Scientist: The binder covers a patch of helix and loop on the chaperone modulator CbpM from Gammaproteobacteria, where acidic side chains lie among hydrophobic ones. The target sequence is: MANPNLEQLSGLLLDHAQTLSLAELCRCCAIPAEQVLIMVEQGIIEPQETRITTSRWVFASPQILRLKAAMRLQHDLGINIAGAALALDLLDEVKQLRQQLKAYQRRLDTIEAHE

The starting antibody Fv is: VH: QVQLVQSGAEVKKPGSSVKVSCKASGGTDIRYAISWVRQAPGQGLEWMGWIFTLTGRTNYAQKFQGRVIITADESSNTAYMELNSLKSEDTAVYYCAKALREGSEGSYGRRPTALDIWGQGTMVTVSS VL: DIVLTQTPLSLPVSLGDQASISCRSSQSLLLLDLRGGLHWYLQKPGQSPKLLIYKVSNRASGVPDRFSGSGSGTDFTLKISRVEAEDLGVYFCSQTFFMSGLTFGAGTKLELK

Predicted starting complex, target first:
Amino acid sequence: MANPNLEQLSGLLLDHAQTLSLAELCRCCAIPAEQVLIMVEQGIIEPQETRITTSRWVFASPQILRLKAAMRLQHDLGINIAGAALALDLLDEVKQLRQQLKAYQRRLDTIEAHE
Amino acid sequence: QVQLVQSGAEVKKPGSSVKVSCKASGGTDIRYAISWVRQAPGQGLEWMGWIFTLTGRTNYAQKFQGRVIITADESSNTAYMELNSLKSEDTAVYYCAKALREGSEGSYGRRPTALDIWGQGTMVTVSS
Amino acid sequence: DIVLTQTPLSLPVSLGDQASISCRSSQSLLLLDLRGGLHWYLQKPGQSPKLLIYKVSNRASGVPDRFSGSGSGTDFTLKISRVEAEDLGVYFCSQTFFMSGLTFGAGTKLELK
């Protein structure tokens, strides 16, 4: 085997069940711990258990993905972290509304099928 | 049984300082956001500032900027509010309050919204 | 710099009445449900304030269903469907917006006629 693409170049998110400590998250995303703490403060991400010391915090894959999305929003749109937090909140709202719309559409399809 | 327990009443002279403590107990902690709110006798509620205890970042109301110092000590699970250069107008009950963390376990109620848990209040009297 | 104006400042009632308290903000609270909101507190005599309603319409834990909140934009309302003696006191609206701080309305005293 000589294919270098079999190297794990994409990082820790290839394992969906994996959690990262605060230190691992900082290394994975190349950001200081203070910025991760600000993202928790702003409600962008949350550790699995908040009532323990920060050195014991772990973050699940969905939180890691949200952190990366916040970083991309800040970089690509040139907005500050509060703006990224707002954008993520709006995207969550759109997702919830789309799910509600799908549920209503399924009910309408059921009603029409029984005419 | 979640509580915020504040230090006792104080009588102060004009020009002095007061430091009020707020200790969390009963399975809660001071993490994330603690606000300080005061109420002069017969008056409404006045927000003074808050601290985000994870980072130590503070935000003070303009009226108190330069006179108020809000701090937190994670090891003792205690927040503090110090008000300097006291005047008779500073006679009030001072409350600490913890922001509601919206959401259930495993969901992301991630932002401070409302003040859910309030201390019992600390009367500070400023008189000559 | 958001100002909250409550009306009325005093609301005399008889027990069993429906009561309605208004809170008007000087600026639209457009993103109320996302990053803060409009909240309601009750302060009974000699007690600390108690959260009743957060983010316009959500009842806090232990708050009876006779309390309801509504509104949008600049106009918000707290309703009590049947006033009981334990409901007497001063009601404050409050807002938080993008962690910029909090403001309180001046309060509405709910009292017996």

How do they meet?

Colleague: The structures and binding effects here all come from computation, not experiment. Numbering runs sequentially along each chain, and I label binder residues heavy or light; the others belong to the target. Heavy CDR-H1 lies against the loop around Thr50, CDR-H2 surrounds Glu41 and its hydrophobic neighbors, and CDR-H3 reaches Gly43 and Glu46. The light chain covers Leu86 and Asp89.

Scientist: What does heavy G106S, in CDR-H3, do?

Colleague: The prediction is essentially unchanged. Neither glycine nor serine holds a contact with the target, and although heavy Arg110 gains a hydrogen bond to Gln63, the parent sequence stays.

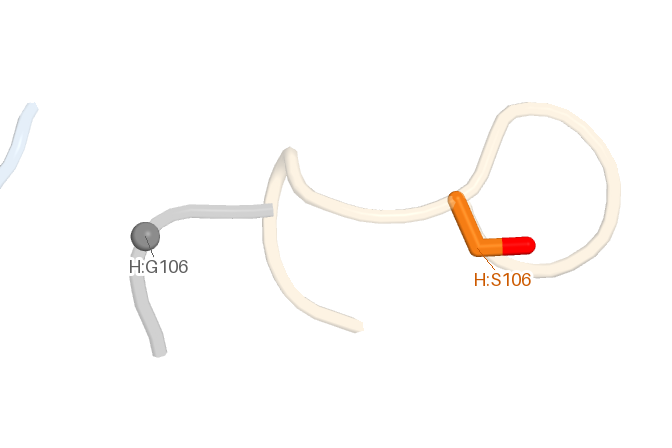
Heavy G106S, with the old binder laid onto the new pose and no target residue close enough to draw; close-ups show old side chains gray, new ones orange and target residues blue. Each close-up shows one of several predicted models, with close polar atoms joined by dashes; only those that persist from model to model count as bonds in the text.

Scientist: And heavy E105R, in the same loop?

Colleague: It comes out level, so it is not kept. The glutamate has no stable partner and the arginine only grazes Gln96, so this charge reversal probably lies too far out to matter.

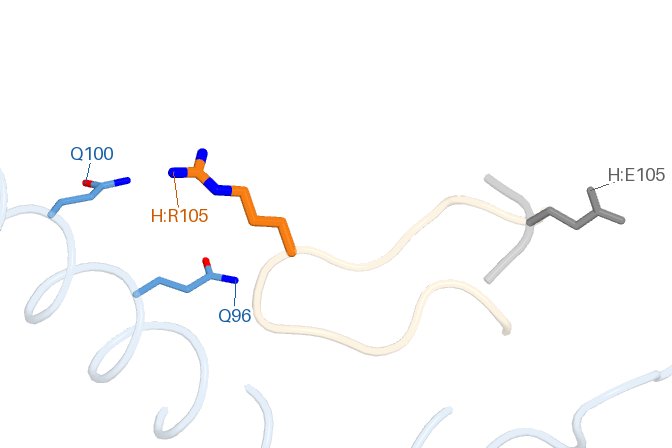
Heavy E105R near target Gln96 and Gln100, with the old binder laid onto the new pose.

Scientist: What about light R35M, in CDR-L1?

Colleague: The calculation has no preference, and arginine stays. Methionine still rests on Leu86 but gives up a salt bridge with Asp89 and a hydrogen bond to the Gln42 backbone. Those polar contacts may barely repay the cost of shedding water.

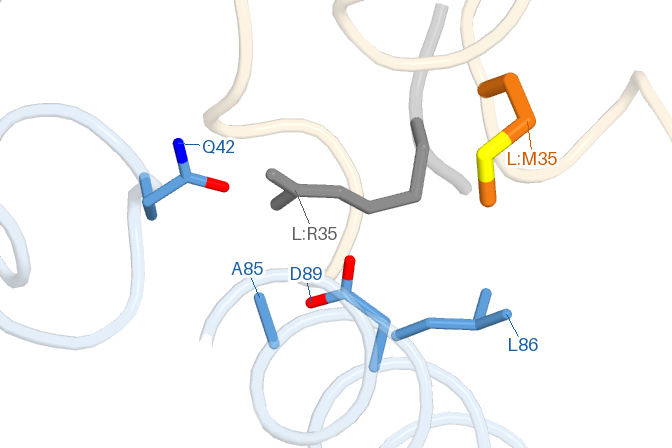
Light R35M with target Gln42, Ala85, Leu86 and Asp89.

Scientist: Next come heavy Y108R and G109T together, in CDR-H3.

Colleague: They finish about even with the parent sequence and are dropped. Neither original residue has a lasting contact at this stage. The arginine finds none either, and the threonine just brushes Asp89.

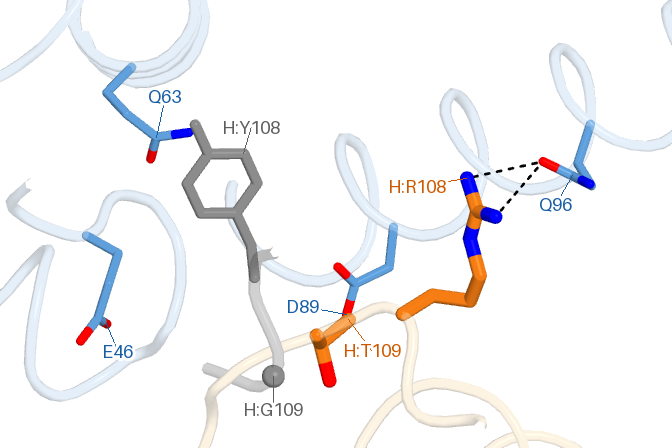
Heavy Y108R and G109T with target Glu46, Gln63, Asp89 and Gln96.

Scientist: How about heavy Y108F with P112R, also in CDR-H3?

Colleague: The prediction again shows little difference, so neither is kept. The pose shifts, with the phenylalanine skimming Glu46 and the arginine losing the proline's faint touch on Glu41. Only marginal contacts are traded at these positions.

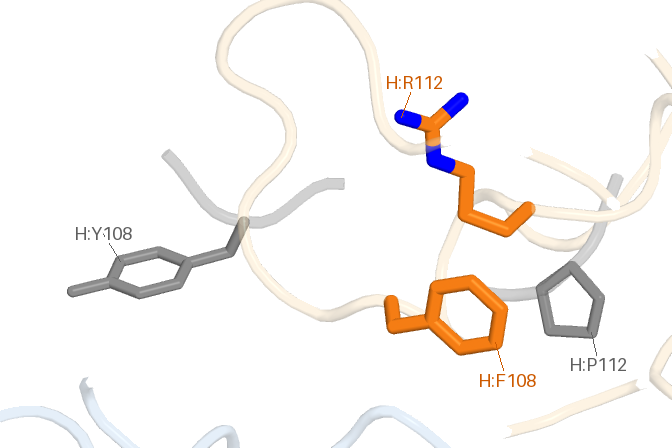
Heavy Y108F and P112R, with the old binder laid onto the new pose and no target residue close enough to draw.

Scientist: What happens with heavy Y32R in CDR-H1 plus light L34P in CDR-L1?

Colleague: That pair is disfavored by the calculation and discarded. Heavy Tyr32 rests against Val40 and Thr50, and light Leu34 against Asp89 and Leu90, whereas the variant cannot be placed reliably. Losing aromatic packing or constraining the light loop could be responsible; this round cannot separate them.

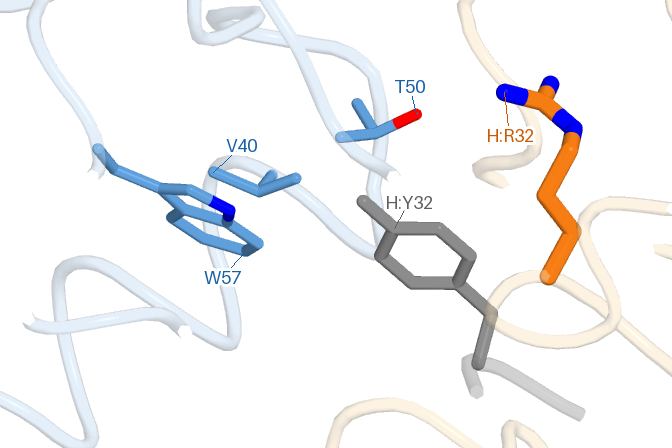
Heavy Y32R with target Val40, Thr50 and Trp57.

Scientist: And heavy R101Y, in CDR-H3?

Colleague: It comes out ahead in the prediction and becomes the parent sequence. The arginine's salt bridge with Glu46 disappears, and the tyrosine has no firm contact of its own. Elsewhere, however, heavy Asp29 hydrogen-bonds to Thr50, heavy Tyr108 settles against Arg66, and the heavy Arg110 backbone bonds to Glu46. The benefit seems indirect, perhaps from the loops seating differently.

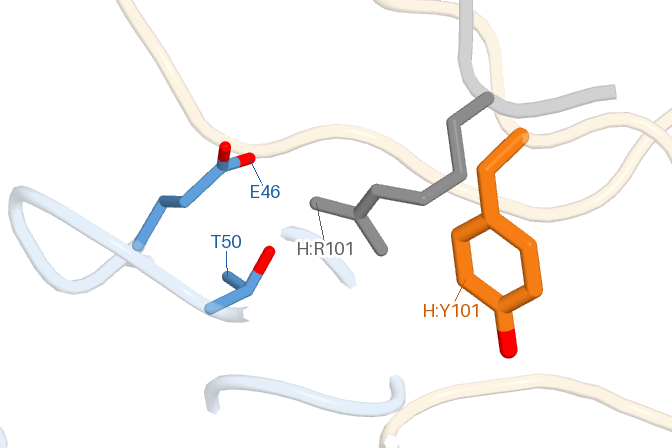
Heavy R101Y with target Glu46 and Thr50.

Scientist: What does heavy R57P do in CDR-H2?

Colleague: It falls far behind in the prediction, so arginine stays. That side chain lies on Ile38 and forms a salt bridge with Glu41; with proline, no dependable pose emerges. Proline removes both reach and charge, and may also distort the backbone.

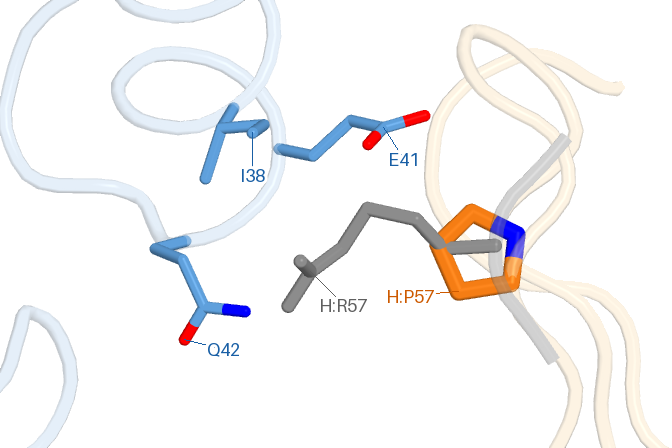
Heavy R57P with target Ile38, Glu41 and Gln42.

Scientist: And nearby heavy T55Y?

Colleague: The calculation disfavors it, and it is dropped. Threonine fits against Leu37 and Ile38 while hydrogen-bonding to Glu41, but tyrosine retains only Leu37. Light Leu31 picks up Leu86, while heavy Leu54 loses Leu37 and Val40. The ring is probably too bulky where a short hydroxyl side chain fits.

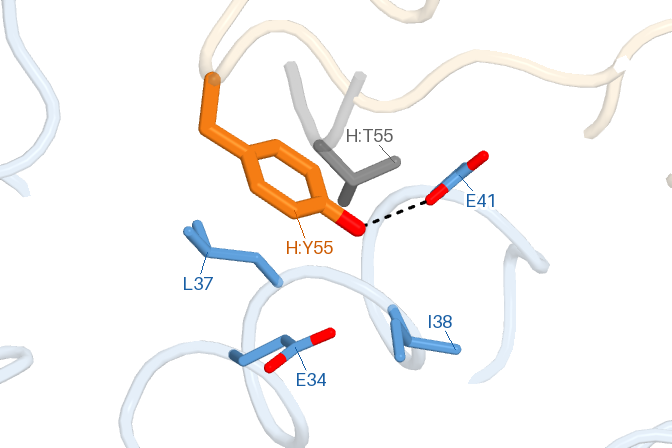
Heavy T55Y with target Glu34, Leu37, Ile38 and Glu41.

Scientist: How does heavy R110L fare in CDR-H3?

Colleague: It comes out behind in the prediction and is not kept. Leucine still leans on Glu46, but the backbone hydrogen bond to it goes, as does the bond from heavy Asp29 to Thr50. Arginine may suit this acidic neighbor better and help position the backbone.

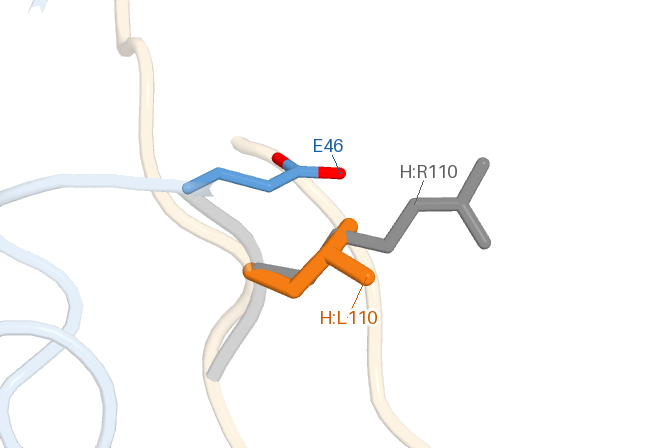
Heavy R110L with target Glu46.

Scientist: What about heavy I30Q in CDR-H1 with heavy G103R in CDR-H3?

Colleague: The calculation strongly favors them, and both enter the parent sequence. Where isoleucine rests on Trp57, glutamine lies along Ile52 and Thr53 and makes a backbone-to-backbone hydrogen bond with Thr50. The arginine grazes Glu46, where glycine has no contact. Meanwhile heavy Tyr108 gains packing on Ile45 and a hydrogen bond to Gln63, and heavy Gly109 pairs its backbone with that of Gly43. Both loops appear better seated, but neither swap can be credited alone.

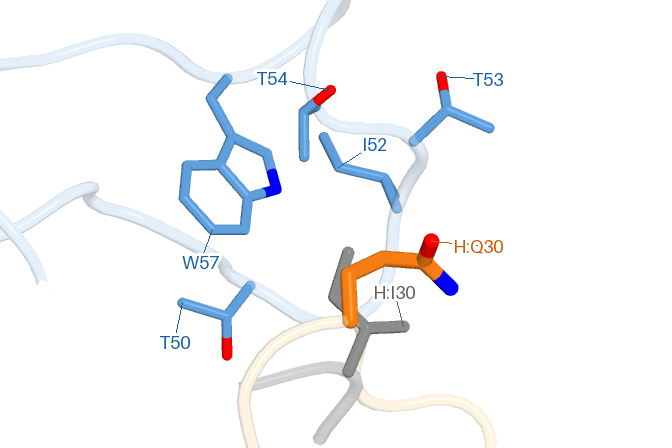
Heavy I30Q with target Thr50, Ile52, Thr53, Thr54 and Trp57.

Scientist: What follows from heavy R111P, in CDR-H3?

Colleague: It is heavily disfavored by the calculation and set aside. Arginine bonds to the Gln42 backbone, covers Gly43 and forms a salt bridge with Asp89; proline merely sits against Gln42. Light Arg35 takes up the Gln42 bond, but heavy Asp29 and Gln30 lose packing along the Thr50 loop. The arginine seems to steady the wider interface.

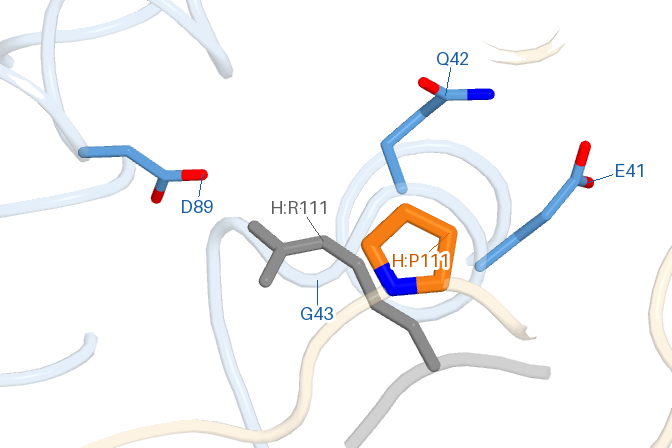
Heavy R111P with target Glu41, Gln42, Gly43 and Asp89.

Scientist: And heavy P112I in CDR-H3 with light L31D in CDR-L1?

Colleague: They come out far behind in the prediction, and both are dropped. Neither position holds a target contact before or after, so direct contacts do not explain it. Heavy Arg103 gains a salt bridge with Glu46, while heavy Asp29 loses packing on Thr50 and Arg51, and heavy Tyr108 on Ile45. Altered loop shape is one possibility.

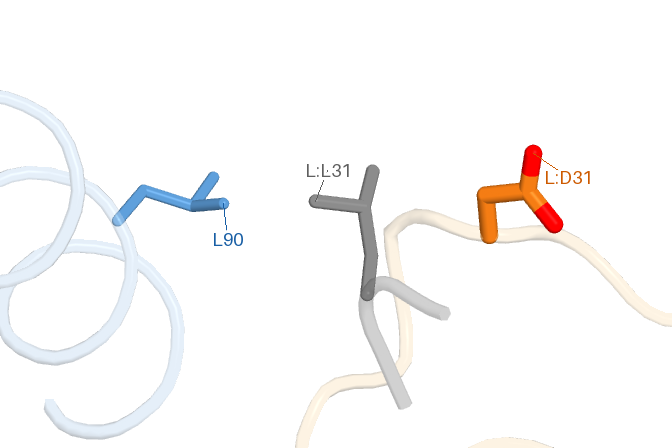
Light L31D with target Leu90.

Scientist: What about heavy L115F, toward the base of CDR-H3?

Colleague: The calculation disfavors it, so leucine remains. Neither side chain engages the target, yet heavy Tyr108 loses its Ile45 packing and its Gln63 hydrogen bond. The larger ring may move the loop from within.

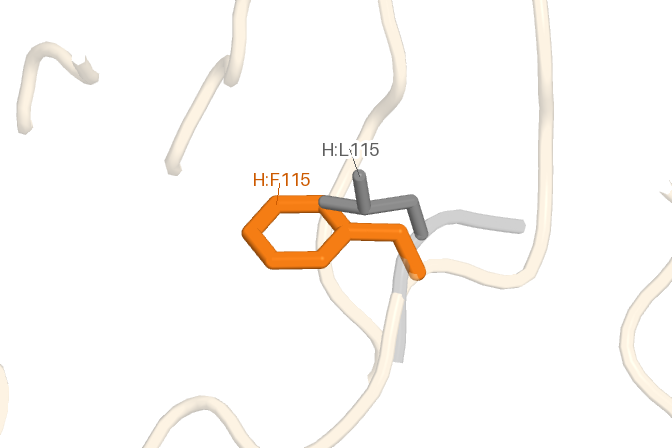
Heavy L115F, with no target residue close enough to draw.

Scientist: Suppose heavy G109S accompanies heavy R111P?

Colleague: The combination comes out behind in the prediction and is not kept. Serine only brushes Gly43 and Glu46, without glycine's backbone bond, and proline again forfeits the arginine's polar contacts. The setback is smaller than with proline alone. A new bond from heavy Tyr101 to the Glu41 backbone might compensate in part.

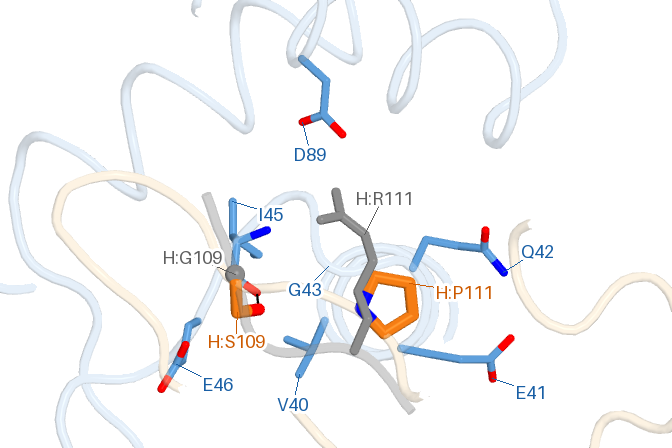
Heavy G109S and R111P with target Val40, Glu41, Gln42, Gly43, Ile45, Glu46 and Asp89.

Scientist: And heavy R111S?

Colleague: It is disfavored by the calculation, though less than proline alone, and arginine stays. Serine scarcely reaches Gln42 and loses Gly43 and Asp89, while heavy Tyr108 slips off Ile45. Both replacements suggest that length and charge matter here, with proline perhaps adding backbone strain.

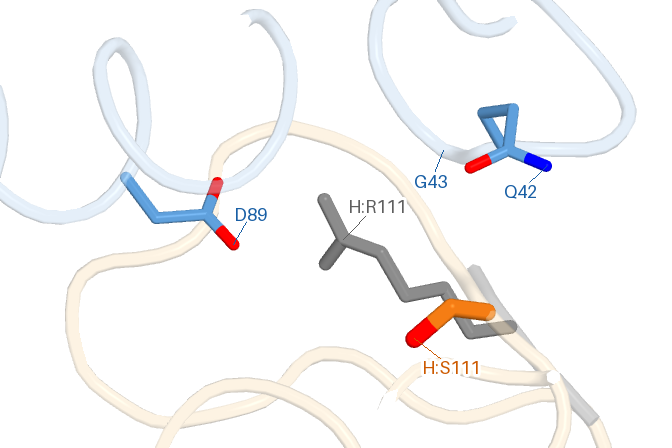
Heavy R111S with target Gln42, Gly43 and Asp89.

Scientist: What does heavy Y108F do by itself?

Colleague: It comes out behind in the prediction, so tyrosine stays. Phenylalanine still lies against Gln63 and Arg66 but loses the Gln63 hydrogen bond and the Ile45 packing. The hydroxyl appears useful now that the ring is seated. In the earlier paired rounds this tyrosine has no steady contact, which may explain why replacing it there makes little difference.

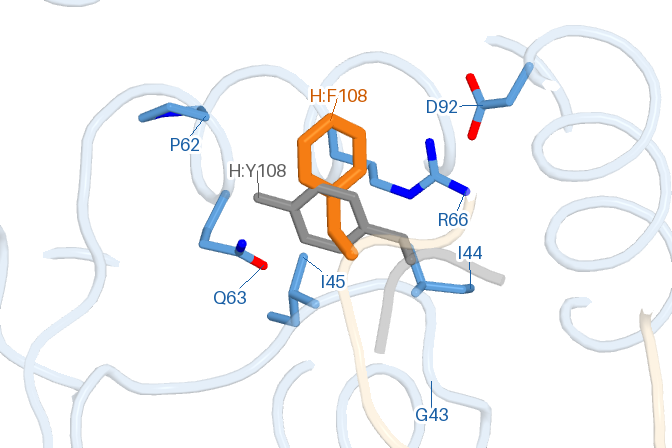
Heavy Y108F with target Gly43, Ile44, Ile45, Pro62, Gln63, Arg66 and Asp92.

Scientist: Which design is best overall?

Colleague: The one carrying heavy I30Q, R101Y and G103R. It comes out far ahead of the start in the prediction, with moderate confidence in its interface. Its sequence is: VH: QVQLVQSGAEVKKPGSSVKVSCKASGGTDQRYAISWVRQAPGQGLEWMGWIFTLTGRTNYAQKFQGRVIITADESSNTAYMELNSLKSEDTAVYYCAKALYERSEGSYGRRPTALDIWGQGTMVTVSS VL: DIVLTQTPLSLPVSLGDQASISCRSSQSLLLLDLRGGLHWYLQKPGQSPKLLIYKVSNRASGVPDRFSGSGSGTDFTLKISRVEAEDLGVYFCSQTFFMSGLTFGAGTKLELK

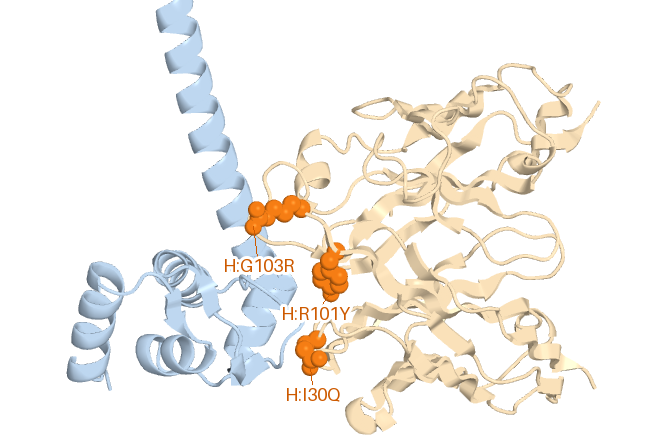
The whole final complex, with the target pale blue, the binder pale orange and side chains that differ from the start as orange spheres.

Scientist: So what does this target want from a binder?

Colleague: Around Glu41, the predictions favor a small hydrogen-bonding side chain at heavy 55 and a long positive one at heavy 57. Hydrophobic residues complete that patch, with heavy Phe52 and light Met99 against Glu41 and heavy Leu54 on Leu37 and Trp57, while light Phe98 covers Leu86. Along the Thr50 loop, the favored design has polar heavy Asp29 and Gln30, with heavy Arg31 pairing with Glu46.

In CDR-H3, they favor tyrosine at heavy 108 for Ile45, Gln63 and Arg66, arginine at heavy 110 beside Glu46, and arginine at heavy 111 to span Gln42 and Asp89. Heavy Gly109 supplies a backbone bond to Gly43. They disfavor proline at heavy 57 or 111, a bulky ring at heavy 55 or 115, and removing the seated tyrosine's hydroxyl. Not every salt bridge needs preserving, and residues that never touch the target deserve care, because they may position the loops that do.